Substitutions in a minibinder against an HTH arsR-type protein

The surface this binder covers is mostly helical, with aromatic and aliphatic side chains lying among polar ones. It belongs to an HTH arsR-type domain-containing protein from a Candidatus Lokiarchaeota archaeon.

Target sequence: MADVPDDYDKFKIIFMNSMILLILNEIFKNETITVSNIGETLDIYPGTILYHLNKLKELNLVRSTKNKAGKKIFLVNIELLKIYNNFFKEPDFSKLLQGI

Starting 90-residue binder: MKVLEEIKRVKYKDKELVMSKAIDENGEERLLVEVLLDGKVSVELKMPLDPSFEHFIIDIEEKSGKISKKIAVKIGFFAYFFYQRILENQ

This is the structural model for those sequences.
């Protein structure tokens, strides 16, 4: 039926998409950062940010809530990220350098 | 920043990645990743050494503007996870 990615598929979706990694890093910098502020910081249209965050929500990597001002924010499932570390056995740094 | 120990060095043509354990001016140990183009540091990535994502952040300092934030952040995540695997095997 509809695919529910296992942990390996979730790992690939996240770490093959640099836009997702940029968004996650902004959330790590400020756990209560709003979608609007992520867009301002990265100079990216907020709709694009929200699109990626909603995809991460479908994968259970993030959940949405509201900050004290009532603005929508996303919180990262840290435990799931720790699990993804287990798939990271042989990083290909040469391939990363090739993509520069 | 003062480099304490080189962890990994990878070369590909005129490009080089050097991952090190380092100490900042406040005495905090960090994972430092330098990406060099033609022998010159083009971006610096600084991350915490501890394995907890509770304090995880990739500080990206672009020196040349020739390496995009997208590529830099990916290198940072790969380096951080690689280092965490090293720690788990100790």
């Amino acid at each position: 039926m509809a695919d529910v990615p296992d942990d390996y598929d979730k790992f690939k979706i996240i770490f093959m998409n640099s836009m997702i990694l940029l968004i996650l890093n902004e959330i790590f910098k400020n756990e209560t950062i709003t979608v609007s502020n992520i867009g301002e910081t990265l100079d990216i249209y907020p709709g694009t940010i929200l699109y990626h965050l909603n995809k991460l929500k479908e994968l259970n990597l993030v959940r949405s809530t509201k900050n004290k001002a009532g603005k929508k924010i996303f919180l990262v499932n840290i435990e799931l990220l720790k699990i993804y570390n287990n798939f990271f056995k042989e990083p290909d740094f040469s391939k990363l350098l090739q993509g520069i | 920043m003062k480099v304490l120990e080189e962890i990994k060095r990878v070369k590909y043509k005129d490009k080089e990645l050097v991952m090190s354990k380092a100490i900042d001016e406040n005495g905090e140990e960090r994972l430092l990743v330098e990406v060099l183009l033609d022998g010159k540091v083009s971006v610096e990535l600084k991350m915490p050494l501890d394995p907890s994502f509770e304090h995880f952040i990739i500080d990206i300092e672009e020196k040349s503007g020739k390496i995009s934030k997208k590529i830099a952040v990916k290198i940072g995540f790969f380096a951080y996870f690689f280092y965490q695997r090293i720690l788990e095997n100790q």

All structures and outcomes here are computed, with no measured affinities to support them. Each candidate modifies the current lead, initially the starting binder, and is compared with it. Substitutions, always in the binder, carry forward only when a candidate takes the lead.

Q: Tyr12 touches target Leu97 and Gln98, Lys15 hydrogen-bonds to the target's Ile100 backbone, and Ile75 grazes target Leu96 and Ile100. How does Tyr12→Leu + Lys15→Arg + Ile75→Phe fare?

A: It underperforms in silico. Leu12 keeps the same partners, Arg15 bonds to the target backbone at Leu97 and Gln98, and Phe75 meets Leu96, Leu97 and Ile100. Binder Ile71 loses target Ile100, possibly through crowding, but no single substitution can be blamed.

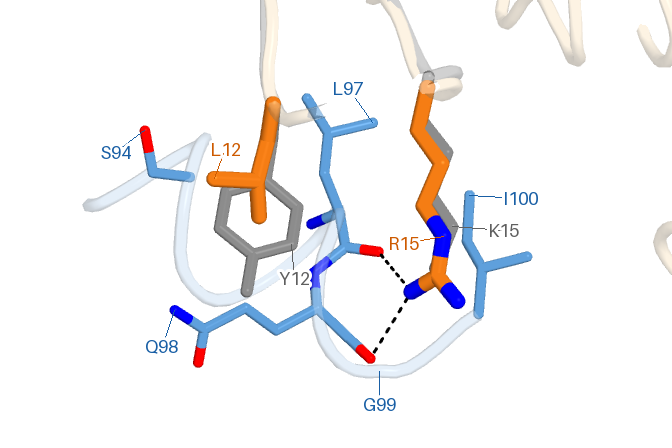
Lys15→Arg and Tyr12→Leu, old side chains gray and new ones orange, with target Leu97, Gln98 and Ile100 in blue. Here and below, any dashes link polar atoms that lie close in one sampled model; the text goes by what most predictions agree on, which may be fewer bonds.

Q: What about Ile75→Tyr alone, at that light contact with target Leu96 and Ile100?

A: Binding is predicted to be severely impaired. Tyr75 hydrogen-bonds to Leu96's backbone, but binder Met19, Lys70 and Ile71 lose packing contacts. An aromatic ring may be too bulky here.

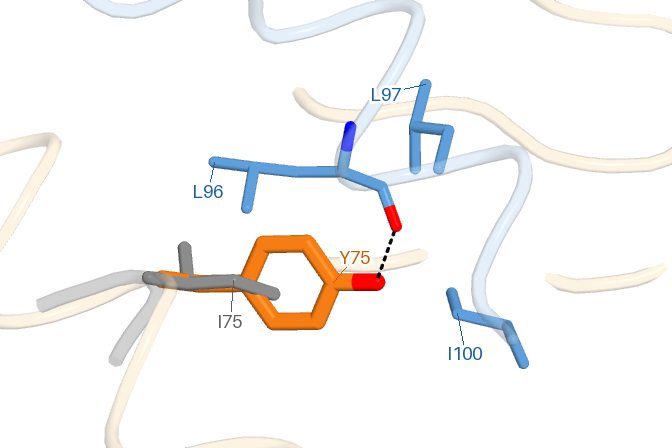
Ile75→Tyr beside target Leu96, Leu97 and Ile100.

Q: Tyr12 lies against target Leu97 and Gln98, and Phe77 against target Phe15, Leu21 and Phe28. What follows from Tyr12→Asp + Phe77→Asn?

A: The pair is computed to be highly unfavorable. No reliable complex emerges, plausibly because small polar groups cannot replace rings on a hydrophobic surface.

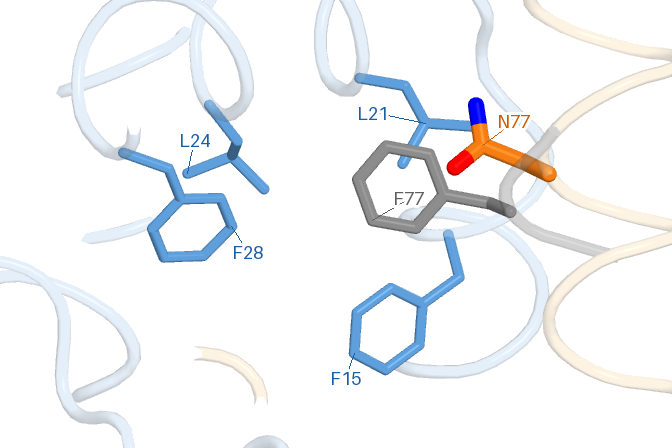
Phe77→Asn among target Phe15, Leu21, Leu24 and Phe28.

Q: Leu17, on the second strand, rests on target Phe93 and Leu97. What does Leu17→Met do?

A: It is predicted to be tolerated, with no clear change, so the current lead stays. Methionine, similarly sized and nonpolar, keeps both contacts.

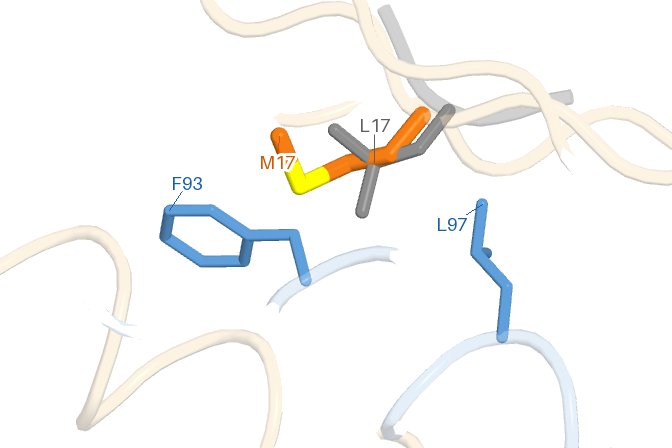
Leu17→Met with target Phe93 and Leu97.

Q: Lys8 touches target Phe93, while Phe77 covers target Phe15, Leu21 and Phe28. How does Lys8→Phe + Phe77→Ile compare?

A: This candidate greatly underperforms in silico, and its placement is uncertain. Isoleucine may lack the ring's reach, although the change at position 8 could also be responsible.

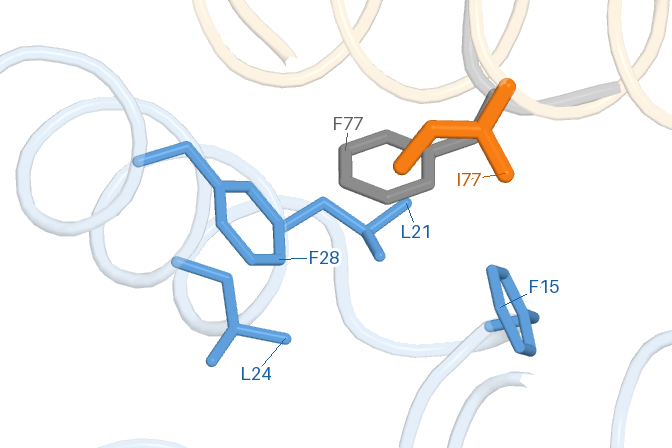
Phe77→Ile overlaid on the earlier design's pose, near target Phe15, Leu21 and Phe28.

Q: Lys15 contacts target Leu97 and Ile100, Ile58 target Asn25, and Phe81 target Phe15, Asn85 and Phe88. What of Lys15→Tyr + Ile58→His + Phe81→Leu?

A: The combination is predicted to be very damaging. Without a dependable structure, lost aromatic packing at position 81 is only one possible cause.

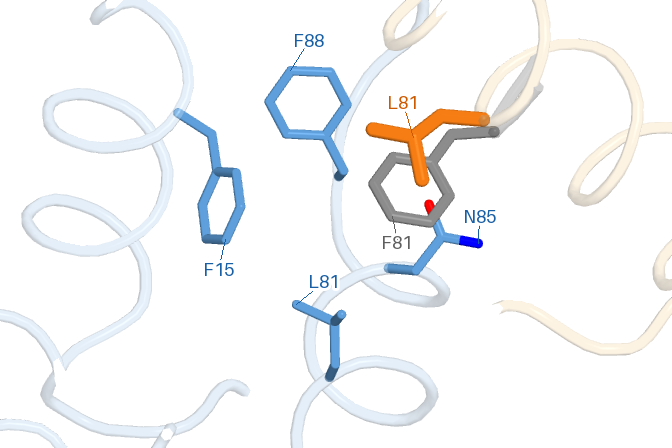
Phe81→Leu near target Phe15, Asn85 and Phe88.

Q: Ile58, on the fifth strand, meets target Asn25 through packing and its own backbone hydrogen bond. What happens with Ile58→Val?

A: Binding is predicted to improve, and this becomes the current lead. Valine keeps both interactions, and binder Phe77 now reaches Asn25 too. A smaller side chain that still suits a strand may let its neighbors settle closer.

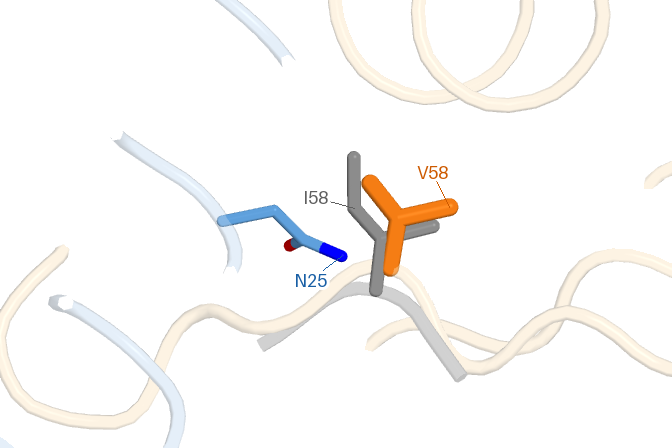
Ile58→Val beside target Asn25.

Q: Lys8 now forms a salt bridge with target Glu90 and touches Phe93, while Leu17 covers target Phe93 and Leu97. How does Lys8→Arg + Leu17→Lys fare?

A: It is computed to be strongly unfavorable, yielding no trustworthy arrangement. Arginine preserves the charge at position 8, so the likelier culprit is a charged Lys17 facing hydrophobic residues.

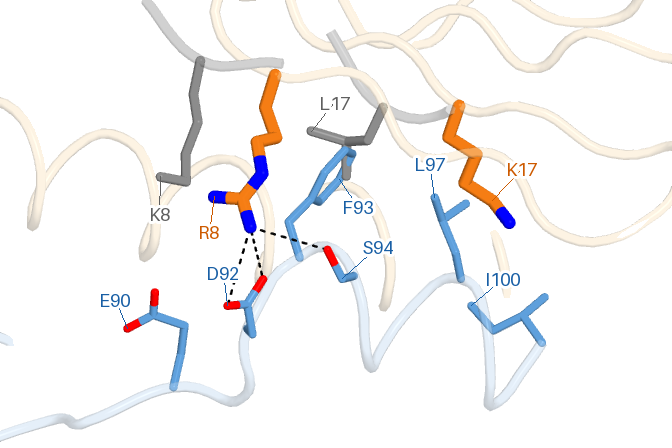
Leu17→Lys and Lys8→Arg with target Glu90, Phe93 and Leu97.

Q: Ile57 touches target Lys29, Val58 holds target Asn25, and Gln84 brushes target Asn85. What results from Ile57→Phe + Val58→Ser + Gln84→Leu?

A: The candidate underperforms badly in silico. Its contacts cannot be assigned, though altering adjacent branched residues might unsettle the strand.

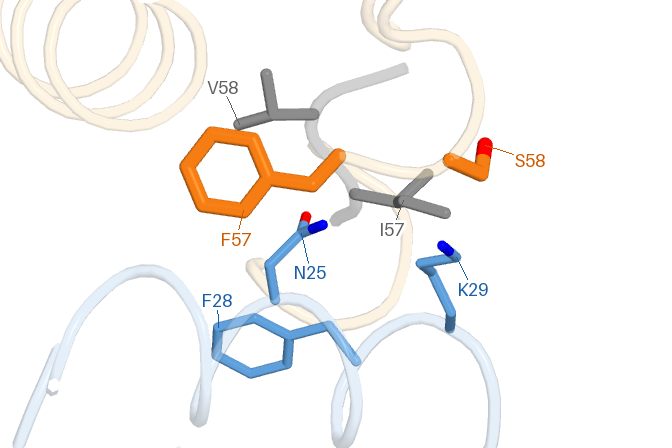
Ile57→Phe and Val58→Ser near target Asn25, Phe28 and Lys29.

Q: Phe78 sits among target Phe15, Phe88, Pro91 and Leu96, and Gln84 skims target Asn85. What about Phe78→Tyr + Gln84→Asn?

A: Predicted to be advantageous, both enter the current lead. Tyr78 retains the ring contacts and adds a hydrogen bond to target Phe15's backbone, while binder Ile75 settles against target Leu96. Asn84 remains peripheral, so the hydroxyl is the likelier contributor, though it is not tested alone.

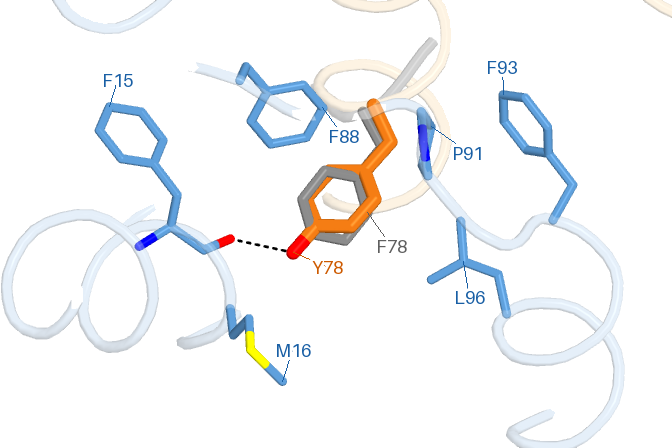
Phe78→Tyr among target Phe15, Phe88, Pro91 and Leu96.

Q: Val58 lies against target Asn25 and bonds to it through the binder backbone. What does Val58→Gln do?

A: It is predicted to impair binding sharply. Gln58 hydrogen-bonds to Asn25, but the backbone bond disappears, and binder Ile57 and Val73 lose target Lys29 and Asn25, respectively. The longer polar side chain probably displaces the strand.

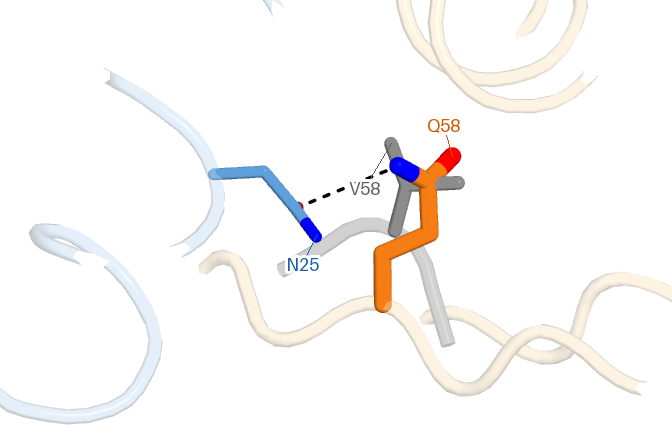
Val58→Gln beside target Asn25.

Q: Lys15 and Arg85 bond to the target backbone at Ile100 and Phe88, respectively, and Phe81 contacts target Phe15, Asn85 and Phe88. How does Lys15→Phe + Phe81→Trp + Arg85→Glu compare?

A: The set is computed to be very unfavorable, with no convincing docked structure. Lost hydrogen-bond donors or an oversized ring could each contribute.

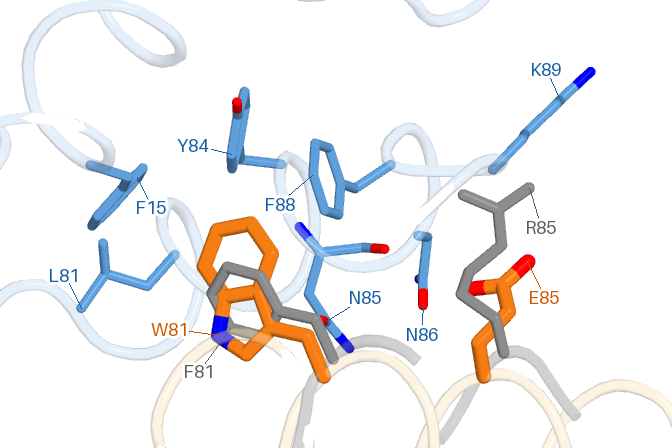
Phe81→Trp and Arg85→Glu near target Phe15, Asn85 and Phe88.

Q: Ser52 grazes target Ile78 and Lys82, Phe77 spans target Phe15, Leu21, Leu24, Asn25 and Phe28, and Ala79 just reaches target Phe93. What follows from Ser52→Ala + Phe77→Gln + Ala79→Met?

A: These are predicted to be highly damaging, and the binding geometry is unresolved. Another loss involving Phe77 suggests that its ring matters, although other substitutions accompany each replacement.

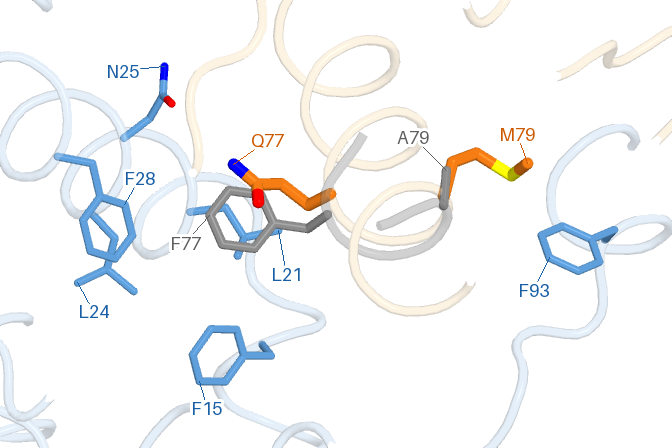
Phe77→Gln and Ala79→Met with target Phe15, Leu21, Phe28 and Phe93.

Q: Val10 touches target Phe93, Ser94 and Leu97, Tyr12 touches target Leu97 and Gln98, and Glu88 skirts target Asn85 and Asn86. What of Val10→Trp + Tyr12→Asn + Glu88→Asn?

A: This candidate outperforms the current lead in silico and replaces it. Trp10 lies against target Phe93 and hydrogen-bonds to Glu90, Asn12 bonds to target Ser94's backbone, and Asn88 stays marginal. Binder Tyr78 and Arg85 gain contacts while Lys8, Lys15 and Met19 lose some. The new hydrogen bonds may outweigh those losses, but the credit cannot be divided.

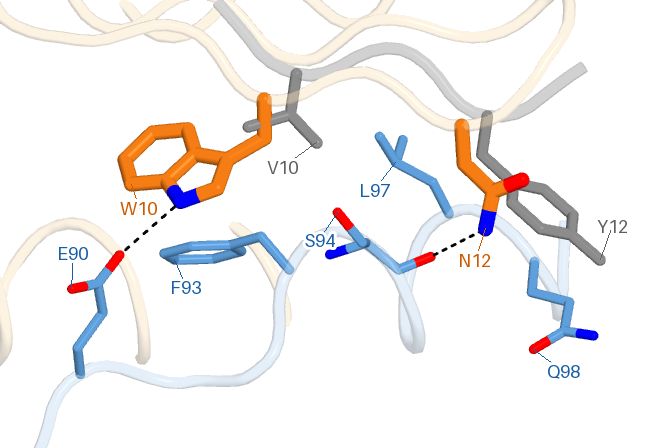
Val10→Trp and Tyr12→Asn near target Glu90, Phe93, Ser94 and Leu97.

Q: Lys15 now bonds to target Leu97, Val73 meets target Leu21, Leu22 and Asn25, and Phe81 meets target Phe11, Phe15, Asn85 and Phe88. How does Lys15→Leu + Val73→Lys + Phe81→Met fare?

A: It underperforms by a wide margin in silico and cannot be placed reliably. Putting a charge against leucines and removing a ring from an aromatic cluster are both plausible costs.

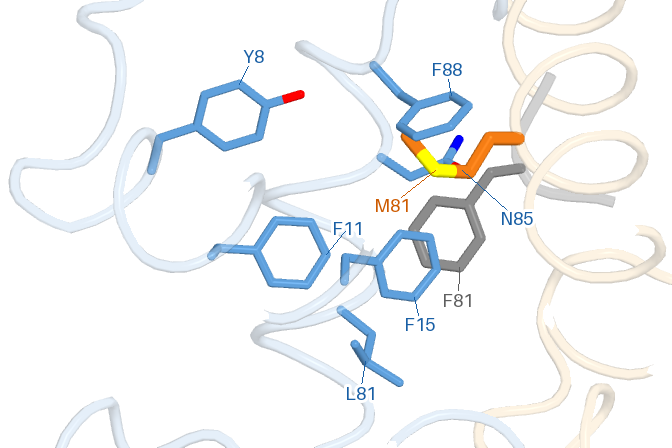
Phe81→Met overlaid on the earlier design's pose, near target Phe11, Phe15 and Phe88.

Q: With Leu17 on target Phe93 and Leu97, and Val73 on target Leu21, Leu22 and Asn25, what does Leu17→Phe + Val73→Lys do?

A: Binding is predicted to be greatly impaired, and no credible complex forms. Lys73 is again suspect, though Phe17 might also crowd its site.

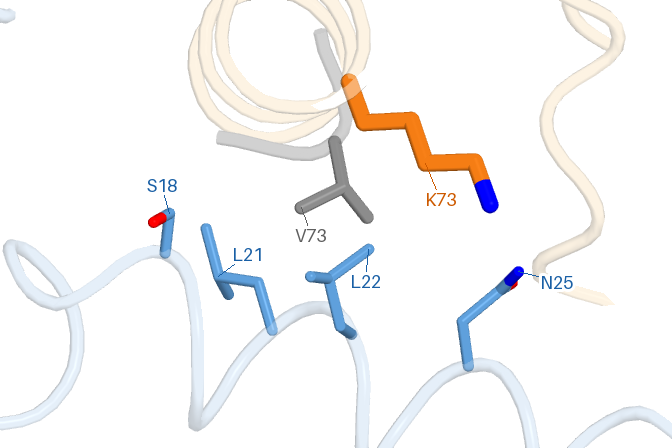
Val73→Lys beside target Leu21, Leu22 and Asn25.

Q: Ser52 lightly contacts target Ile78 and Lys82. Lys70 lies along target Ser18 and Leu22, its backbone bonding to Ser18. What about Ser52→Thr + Lys70→Ala?

A: The pair is computed to be unfavorable. Thr52 remains peripheral, while Ala70 keeps Leu22 but loses both interactions with Ser18. Lysine's long side chain may help seat the helix.

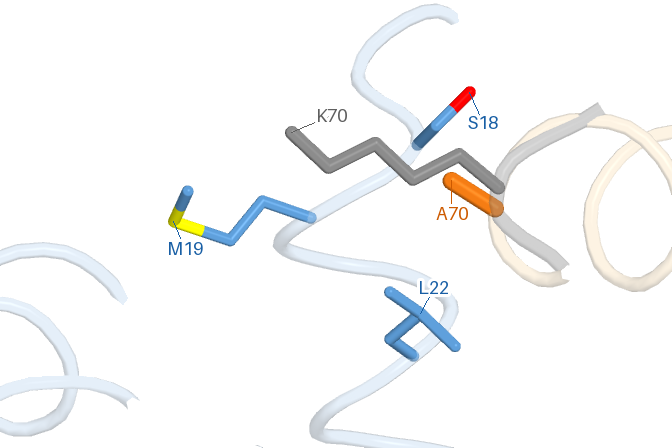
Lys70→Ala with target Ser18, Met19 and Leu22.

The best design overall carries Val10→Trp + Tyr12→Asn + Ile58→Val + Phe78→Tyr + Gln84→Asn + Glu88→Asn. It far outperforms the starting binder in silico, and its interface is modelled with confidence.

Final sequence: MKVLEEIKRWKNKDKELVMSKAIDENGEERLLVEVLLDGKVSVELKMPLDPSFEHFIVDIEEKSGKISKKIAVKIGFYAYFFYNRILNNQ

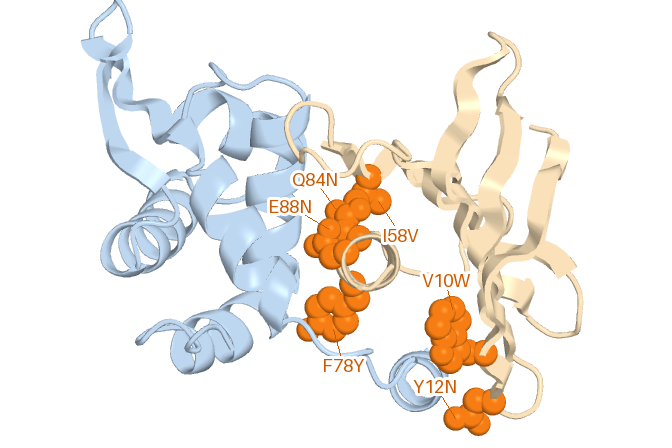
The whole final complex, target pale blue and binder pale orange, with side chains that differ from the start as orange spheres.

The predictions favor a binder helix that presents a small nonpolar Val73 to target Leu21 and Leu22, and aromatic rings at positions 77, 78 and 81 around target Phe15. Tyrosine appears to suit position 78 because it also reaches the target backbone. On either side, binder Lys70 and Arg85 supply packing and hydrogen bonds.

On the binder's strands, the predictions favor compact valine at 58, preserving the backbone bond to target Asn25, and leucine or methionine at 17 against target Phe93 and Leu97. Binder Trp10 and Asn12, favored as part of a group, add hydrogen bonds beside that patch.

They disfavor aromatic bulk at binder position 75 and glutamine at 58, where added contacts come at the expense of existing ones. Less certainly, because the evidence comes from combined substitutions, they argue against lysine at 17 or 73, shortening Lys70, and replacing Phe77 or Phe81.